A proline juts from a loop of our target, a SET domain-containing protein-lysine N-methyltransferase, with a leucine nearby and charged residues all around. Against this site sits a 63-residue minibinder made of three helices.

Target sequence: MSSMILGRSKVGKAVFAGRDFVKGEMIIEFTGPLLKKKDLPKRLKPEDDRYVQISKDEFMGASDDFDDYINHSCDPNSGLKEIKGKLILFTIKDIKKGEEITWDYSTTMAEDDWVMACKCGGPNCRKKIGDFKDLPKDLQQKYIQLGIVPQFALDEA

Starting binder: QSSRLRKLMMVREFANRFEYAVEEYPDPGKRAAAIAEVLAELRESFTAEEYAELEAQMRERVQ

The predicted pose of the binder on its target:
Amino acid sequence: MSSMILGRSKVGKAVFAGRDFVKGEMIIEFTGPLLKKKDLPKRLKPEDDRYVQISKDEFMGASDDFDDYINHSCDPNSGLKEIKGKLILFTIKDIKKGEEITWDYSTTMAEDDWVMACKCGGPNCRKKIGDFKDLPKDLQQKYIQLGIVPQFALDEA
Amino acid sequence: QSSRLRKLMMVREFANRFEYAVEEYPDPGKRAAAIAEVLAELRESFTAEEYAELEAQMRERVQ
């Protein structure tokens, strides 16, 4: 039985829970090619590419698996942890079958630049997805306590 | 200067929202309003040259 189901939301493809998850459970390892800033495409094209920041100068590109389609939420139910060199998504609260699996993209962001608009629609939506250091301090502390903020983002905060 | 990473992630999101606006609103008035909202935000987020190219590409993808 599949633990994840690919579906659609207002922001595009989305991943939904195919079963119940309990808090603290592993969902999926994020994988993909390691890229430097110079390896990022120069031309802007509407392609279905996924990038995740993994260090100050490195990014993880698309895996062509479920981890490419897990969307942002300002009130996430999951978060990324680095464990023995692997980037693994864990639940941070119980998730019921049929709920969308989400994580807060700001937990791994340390690009002090331009932010993107957030359309997650939650009651606590920040309207923008930006760097970890620019989150409200109480939210920063919550995410740190949950162990879902990598050291490079903490160093920039 | 905008981060290249941020621009790439935004293009992906705008393209997906545009496709949704075109395909998932059966009411023509709501569809037009949804499209206009995506395009207005795109215009605010990119240079005029980037906007023109991205709008054209997004429209091509949904035809």
């Amino acid at each position: 039985m599949s633990s994840m189901i690919l579906g659609r939301s207002k922001v595009g493809k989305a991943v939904f829970a195919g079963r119940d998850f309990v808090k603290g459970e592993m969902i999926i390892e994020f994988t993909g090619p390691l890229l430097k800033k110079k390896d990022l495409p120069k031309r802007l094209k509407p392609e279905d590419d996924r990038y995740v920041q993994i260090s100050k100068d490195e990014f993880m590109g698309a895996s062509d698996d479920f981890d490419d389609y897990i969307n942002h939420s300002c009130d996430p139910n999951s978060g990324l942890k680095e464990i023995k060199g692997k980037l693994i998504l864990f639940t941070i609260k119980d998730i019921k079958k049929g709920e969308e699996i989400t994580w807060d993209y700001s937990t791994t962001m340390a690009e002090d630049d331009w932010v993107m608009a957030c359309k997650c629609g939650g009651p606590n939506c920040r309207k923008k997805i930006g760097d970890f250091k620019d989150l409200p301090k109480d939210l920063q502390q919550k995410y740190i306590q949950l162990g879902i903020v990598p050291q490079f983002a903490l160093d920039e905060a | 200067q905008s981060s290249r990473l941020r621009k790439l992630m935004m293009v992906r999101e705008f393209a997906n929202r545009f496709e949704y606006a075109v395909e998932e609103y059966p009411d023509p008035g709501k569809r037009a309003a949804a499209i206009a909202e995506v395009l207005a935000e795109l215009r605010e987020s990119f240079t005029a040259e980037e906007y023109a190219e991205l709008e054209a590409q997004m429209r091509e993808r949904v035809q």

All structures and outcomes here are computed, not measured, and real binding may differ. Each round swaps residues in the parent, the best binder so far.

## Round 1: Position 16

What happens when we change Asn16 to Gly in the first helix?

Prediction: The swap is expected to boost binding and is kept. Asn16 rests against target Gly12, while glycine only grazes target Val11 and Gly12. Binder Arg17 gains contact with that valine, and binder Glu37 loses its salt bridge to target Lys119. Removing the side chain may let the helix settle closer.

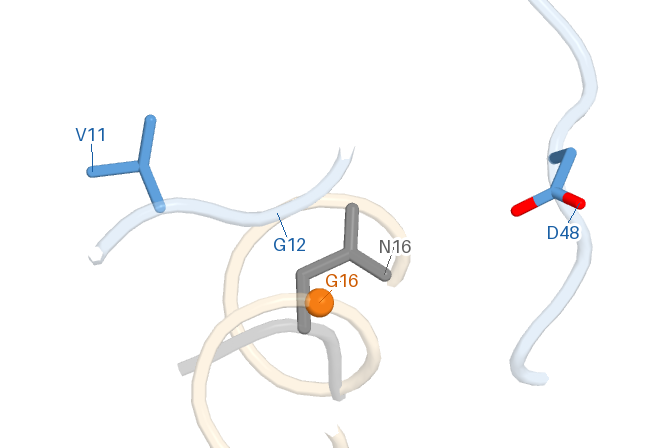
Asn16 to Gly, old in gray and new in orange, with target Val11, Gly12 and Asp48 in blue. Throughout, dashed lines are the polar contacts of just the one model drawn; the text follows the consensus of the predictions, so the two can differ.

## Round 2: Positions 20, 23 and 61

How about Tyr20 to Phe, Glu23 to Asn and Arg61 to Glu?

Prediction: Together they diminish modelled binding, so the parent stays. Glu23 and Arg61 form salt bridges with target Arg8 and Asp48, respectively. Losing those pairings could matter, though the variant has no reliable placement to inspect.

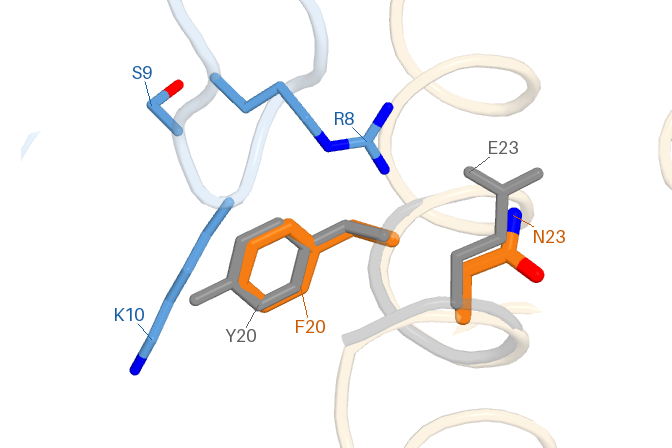
Tyr20 to Phe and Glu23 to Asn beside target Arg8, Ser9 and Lys10.

## Round 3: Positions 7, 20 and 50

What follows from Lys7 to Leu, Tyr20 to Glu and Glu50 to Val?

Prediction: Expected binding diminishes sharply. In the parent, Lys7 and, faintly, Glu50 touch target Leu44, while Tyr20 lies on target Ser9 and Lys10. The new arrangement is uncertain, and no single swap can be blamed.

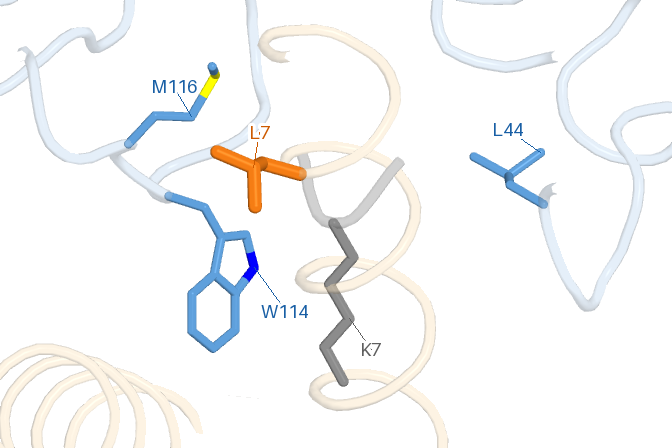
Lys7 to Leu with target Leu44, Trp114 and Met116.

## Round 4: Position 54

What does Leu54 to Arg do in the third helix?

Prediction: It is computed to diminish binding greatly. Leu54 nestles against target Leu44 and Lys45. No dependable pose emerges, but a long, positive side chain probably suits neither the greasy leucine nor the positive lysine.

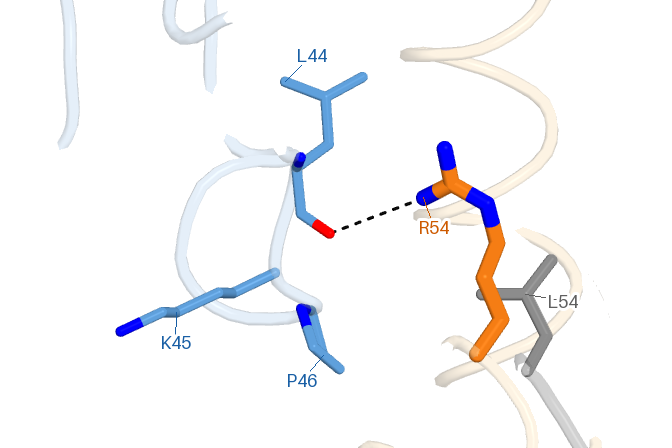
Leu54 to Arg facing target Leu44, Lys45 and Pro46.

## Round 5: Position 17

How does Arg17 to Leu fare?

Prediction: Modelled binding diminishes. Arg17 touches target Val11 and Lys119, despite sharing the lysine's charge. Leucine would remove that repulsion, so charge alone does not explain the result, and its own contacts are unresolved.

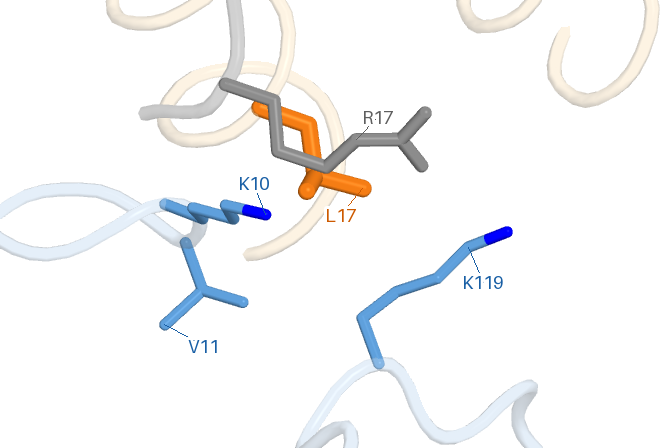
Arg17 to Leu near target Lys10, Val11 and Lys119.

## Round 6: Positions 3, 46 and 50

What if we combine Ser3 to Ala, Phe46 to Tyr and Glu50 to Ile?

Prediction: The trio is expected to diminish binding steeply. Ser3 meets target Asp113, and Phe46 leans on target Leu44, which Glu50 brushes. Crowding around that leucine is one possibility, without a trustworthy structure to confirm it.

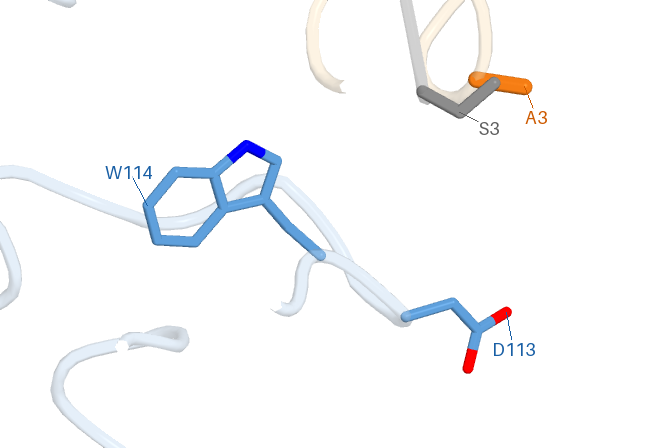
Ser3 to Ala beside target Asp113 and Trp114.

## Round 7: Position 12

Where does Arg12 to Gln take us?

Prediction: This swap diminishes computed binding. Arg12 lies against target Asp48 and hydrogen bonds to the backbone of target Asp49 and Asp68. Glutamine instead touches Asp49 and bonds to the backbone of target Arg50. This acidic patch seems to prefer arginine's reach and charge.

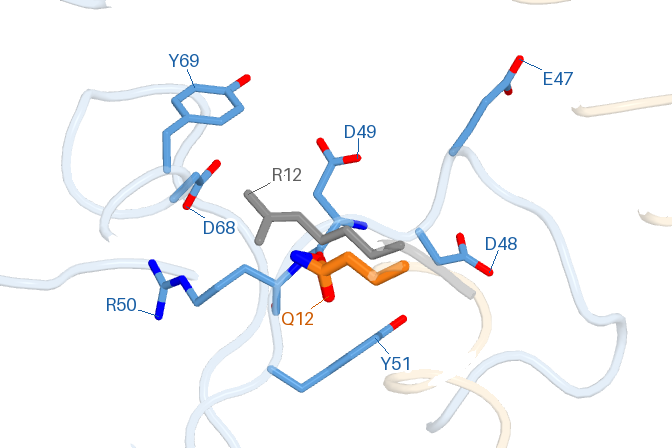
Arg12 to Gln among target Asp48, Asp49, Arg50 and Asp68.

## Round 8: Positions 10, 16 and 57

What comes of Met10 to Asn, Gly16 to Phe and Gln57 to Ile?

Prediction: Binding is modelled to diminish greatly, with no clear pose. Met10 covers target Trp114 and Met116, and Gln57 meets target Pro46. Polar asparagine may suit its oily patch poorly, or phenylalanine may overfill glycine's space.

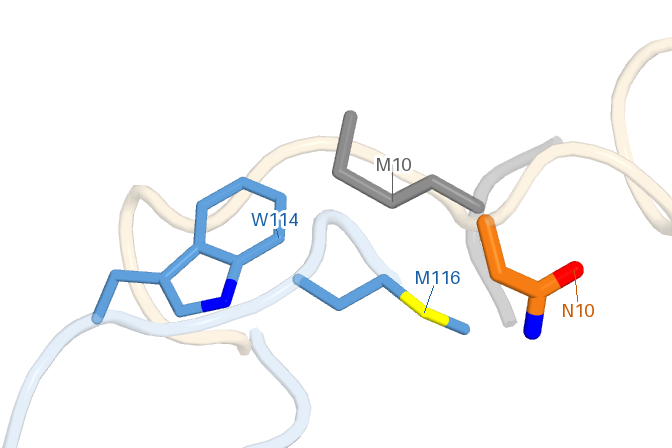
Met10 to Asn, laid onto the parent's pose, with target Trp114 and Met116.

## Round 9: Positions 13, 23 and 58

And Glu13 to Asp, Glu23 to Gln and Met58 to Phe?

Prediction: These are expected to diminish binding. The original residues contact target Val11, Arg8 and Pro46, respectively. Glutamine cannot keep the salt bridge to Arg8, but an uncertain pose leaves the cause open.

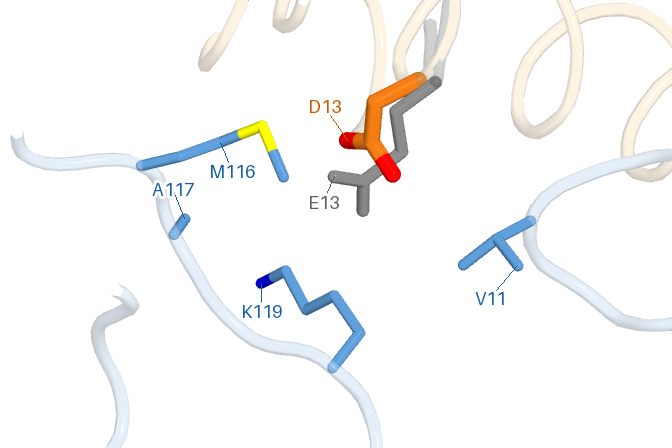
Glu13 to Asp near target Val11, Met116 and Lys119.

## Round 10: Positions 4, 5 and 35

What is the effect of Arg4 to Gln, Leu5 to Phe and Ile35 to Met?

Prediction: The set boosts modelled binding and gives a new parent. Phe5 keeps leucine's contacts with target Tyr51 and Phe59 and adds Gln53 and Glu111, plausibly filling this aromatic patch better. Gln4 hydrogen bonds to the target backbone at Pro41 and Lys42 instead of Leu40. Position 35 makes no lasting target contact either way. The credit cannot be divided.

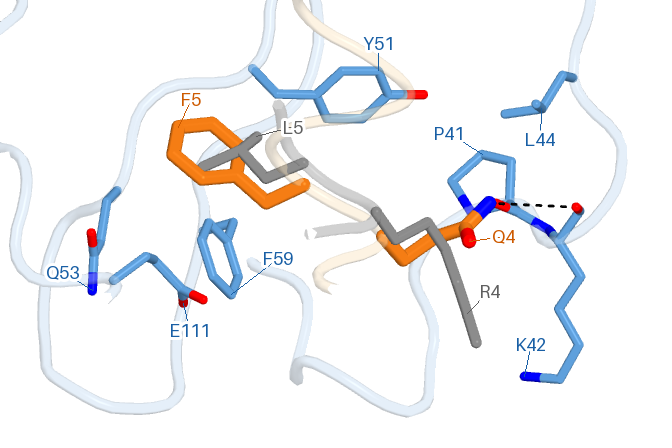
Leu5 to Phe and Arg4 to Gln with target Pro41, Lys42, Tyr51 and Phe59.

## Round 11: Positions 1, 41 and 54

How do Gln1 to Glu, Glu41 to Arg and Leu54 to Glu play out?

Prediction: They strongly diminish expected binding, leaving the pose in doubt. Gln1 only skims target Lys37. Likelier causes are reversing Glu41's charge opposite target Lys119 and putting an acid beside target Leu44.

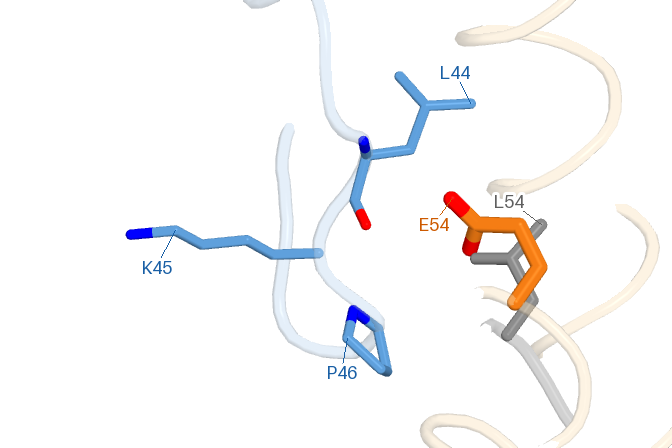
Leu54 to Glu facing target Leu44, Lys45 and Pro46.

## Round 12: Positions 5, 19 and 46

What about Phe5 to Met, Glu19 to Met and Phe46 to Lys?

Prediction: Computed binding diminishes sharply. The swaps remove rings from beside target Tyr51 and Leu44, along with a salt bridge to target Arg8. Any could matter, and the new contacts are unknown.

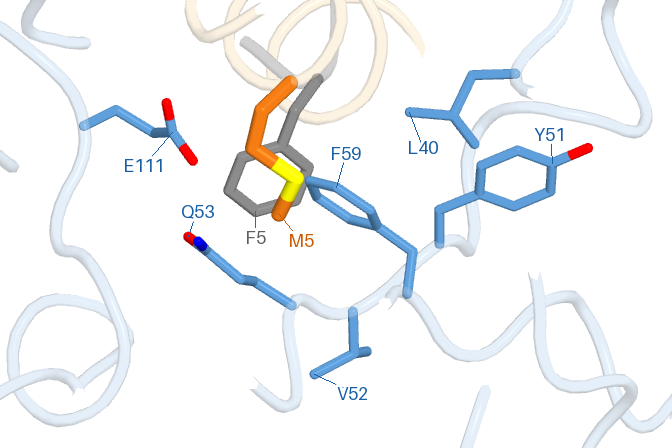
Phe5 to Met among target Tyr51, Gln53, Phe59 and Glu111.

## Round 13: Positions 6, 13 and 61

What do Arg6 to Gln, Glu13 to Tyr and Arg61 to Gln bring?

Prediction: Expected binding is about unchanged, and the parent stays. Tyr13 adds a hydrogen bond to the backbone of target Ala117. The glutamines still touch target Trp114 and Pro46 but lose the backbone bonds there, plus the salt bridge to target Asp48. Gains and losses may cancel.

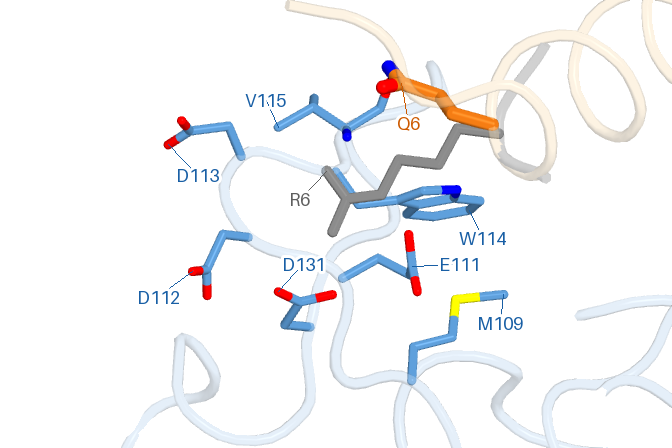
Arg6 to Gln near target Met109, Trp114 and Asp131.

## Round 14: Position 54 again

How does the binder respond to Leu54 to Asn?

Prediction: The swap is modelled to diminish binding. Leucine's packing gives way to glancing contact with target Leu44, Lys45 and Pro46, although binder Ser2 gains a hydrogen bond to target Trp114. Alongside the arginine and glutamate variants, this suggests position 54 needs a hydrophobic side chain.

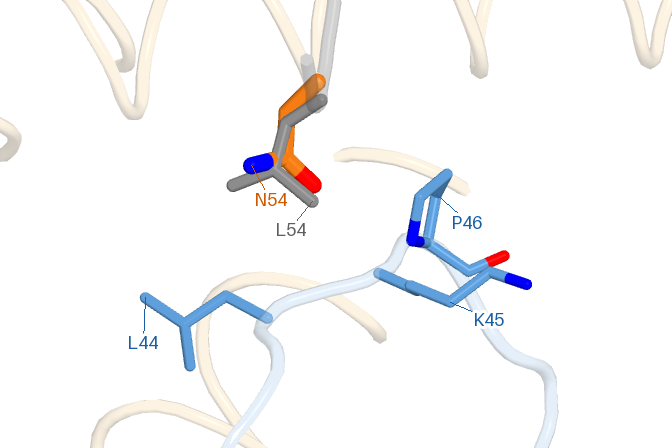
Leu54 to Asn beside target Leu44, Lys45 and Pro46.

## Round 15: Positions 19, 46 and 61

What results from Glu19 to Asn, Phe46 to Tyr and Arg61 to Ile?

Prediction: They are expected to diminish binding greatly, and the binder cannot be placed reliably. Salt bridges to target Arg8 and Asp48 would go. Tyr46 also features in round 6's large drop, but is never tested alone.

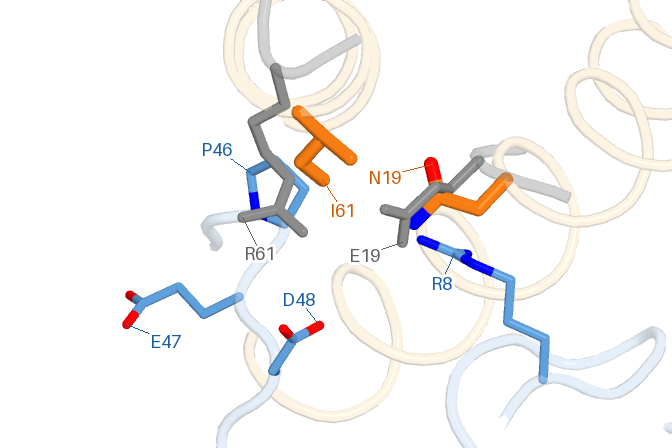
Arg61 to Ile and Glu19 to Asn, laid onto the parent's pose, with target Arg8, Pro46 and Asp48.

## Round 16: Positions 6, 53 and 61

Suppose we try Arg6 to Gly, Glu53 to Asp and Arg61 to Gln?

Prediction: Computed binding gets a boost, and all three carry forward. Gly6 loses the backbone bond to target Trp114 and scarcely reaches it. Asp53 preserves the salt bridge to target Arg43, while Gln61 keeps the backbone bond to target Pro46 but drops the pairing with Asp48. These contacts do not explain the gain.

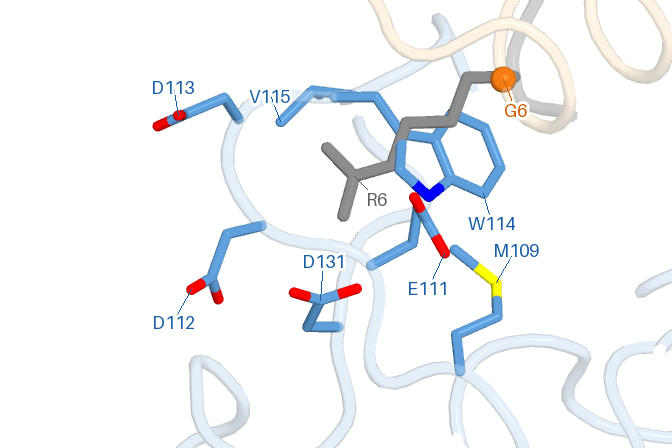
Arg6 to Gly near target Met109, Trp114 and Asp131.

## Round 17: Positions 2, 10 and 13

How do Ser2 to Leu, Met10 to Leu and Glu13 to Asp fare?

Prediction: They are expected to boost binding, and this becomes the parent. Unlike serine, Leu2 settles against target Asp112 and Val115. Leu10 adds Val115 to its contact with target Met116, while Asp13 keeps Met116 but leaves target Val11. Binder Ser3 gains hydrogen bonds to target Asp112, and binder Arg12 a salt bridge to Asp48, as binder Glu41 loses its bridge to Lys119. Broader packing around Val115 may contribute.

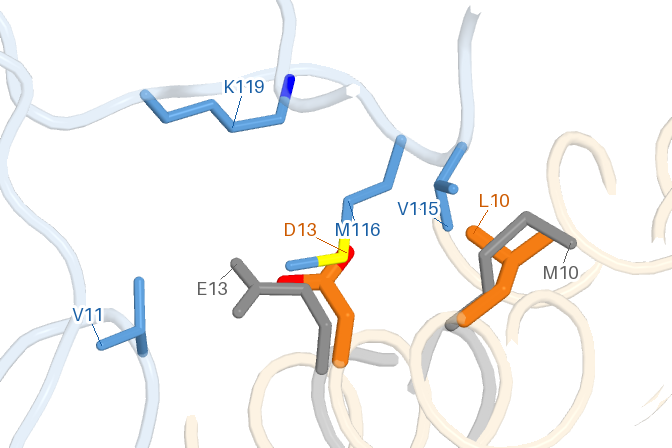
Glu13 to Asp and Met10 to Leu with target Val11, Val115 and Met116.

## Round 18: Position 58

What does Met58 to Phe do alone?

Prediction: It diminishes modelled binding and is dropped. Both side chains rest on target Pro46, but with phenylalanine, binder Val11 loses that proline while Gln61 gains packing there. A rigid ring may fit less well than flexible methionine, perhaps in round 9 too.

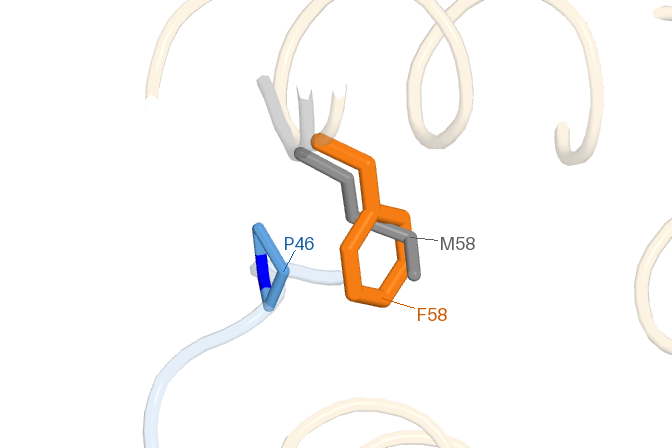
Met58 to Phe against target Pro46.

## What this target wants

The best design comes from round 17 and is predicted to bind far better than the start. It combines the swaps of rounds 1, 10, 16 and 17.

Final binder: QLSQFGKLMLVRDFAGRFEYAVEEYPDPGKRAAAMAEVLAELRESFTAEEYADLEAQMREQVQ

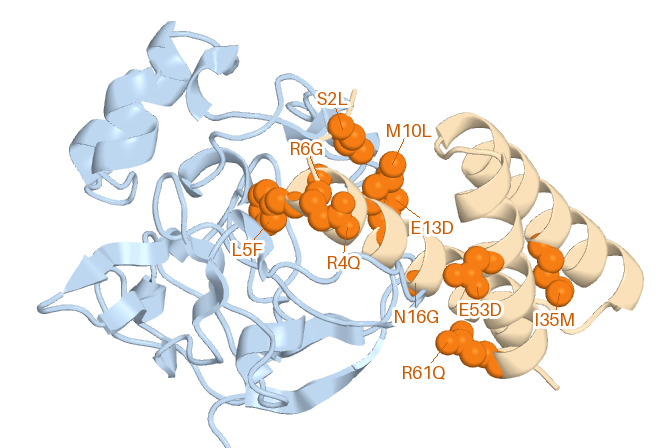
The final complex, with the target pale blue, the binder pale orange and side chains that differ from the start as orange spheres.

The predictions favor hydrophobic cover for target Leu44 and Pro46, supplied by binder Val11, Phe46, Leu54 and Met58. They also favor binder Phe5 against target Tyr51 and Phe59, and leucines at binder positions 2 and 10 against target Val115, though these arrive in groups of swaps.

Around that packing, the favored binder keeps Arg12 in the acidic patch, a tiny residue at 16, arginine at 17, and Glu19 and Glu23 opposite target Arg8. Single swaps argue against charged or polar residues at 54, glutamine at 12, leucine at 17 and phenylalanine at 58. Grouped swaps suggest, less firmly, leaving binder Tyr20, Phe46 and those glutamates alone.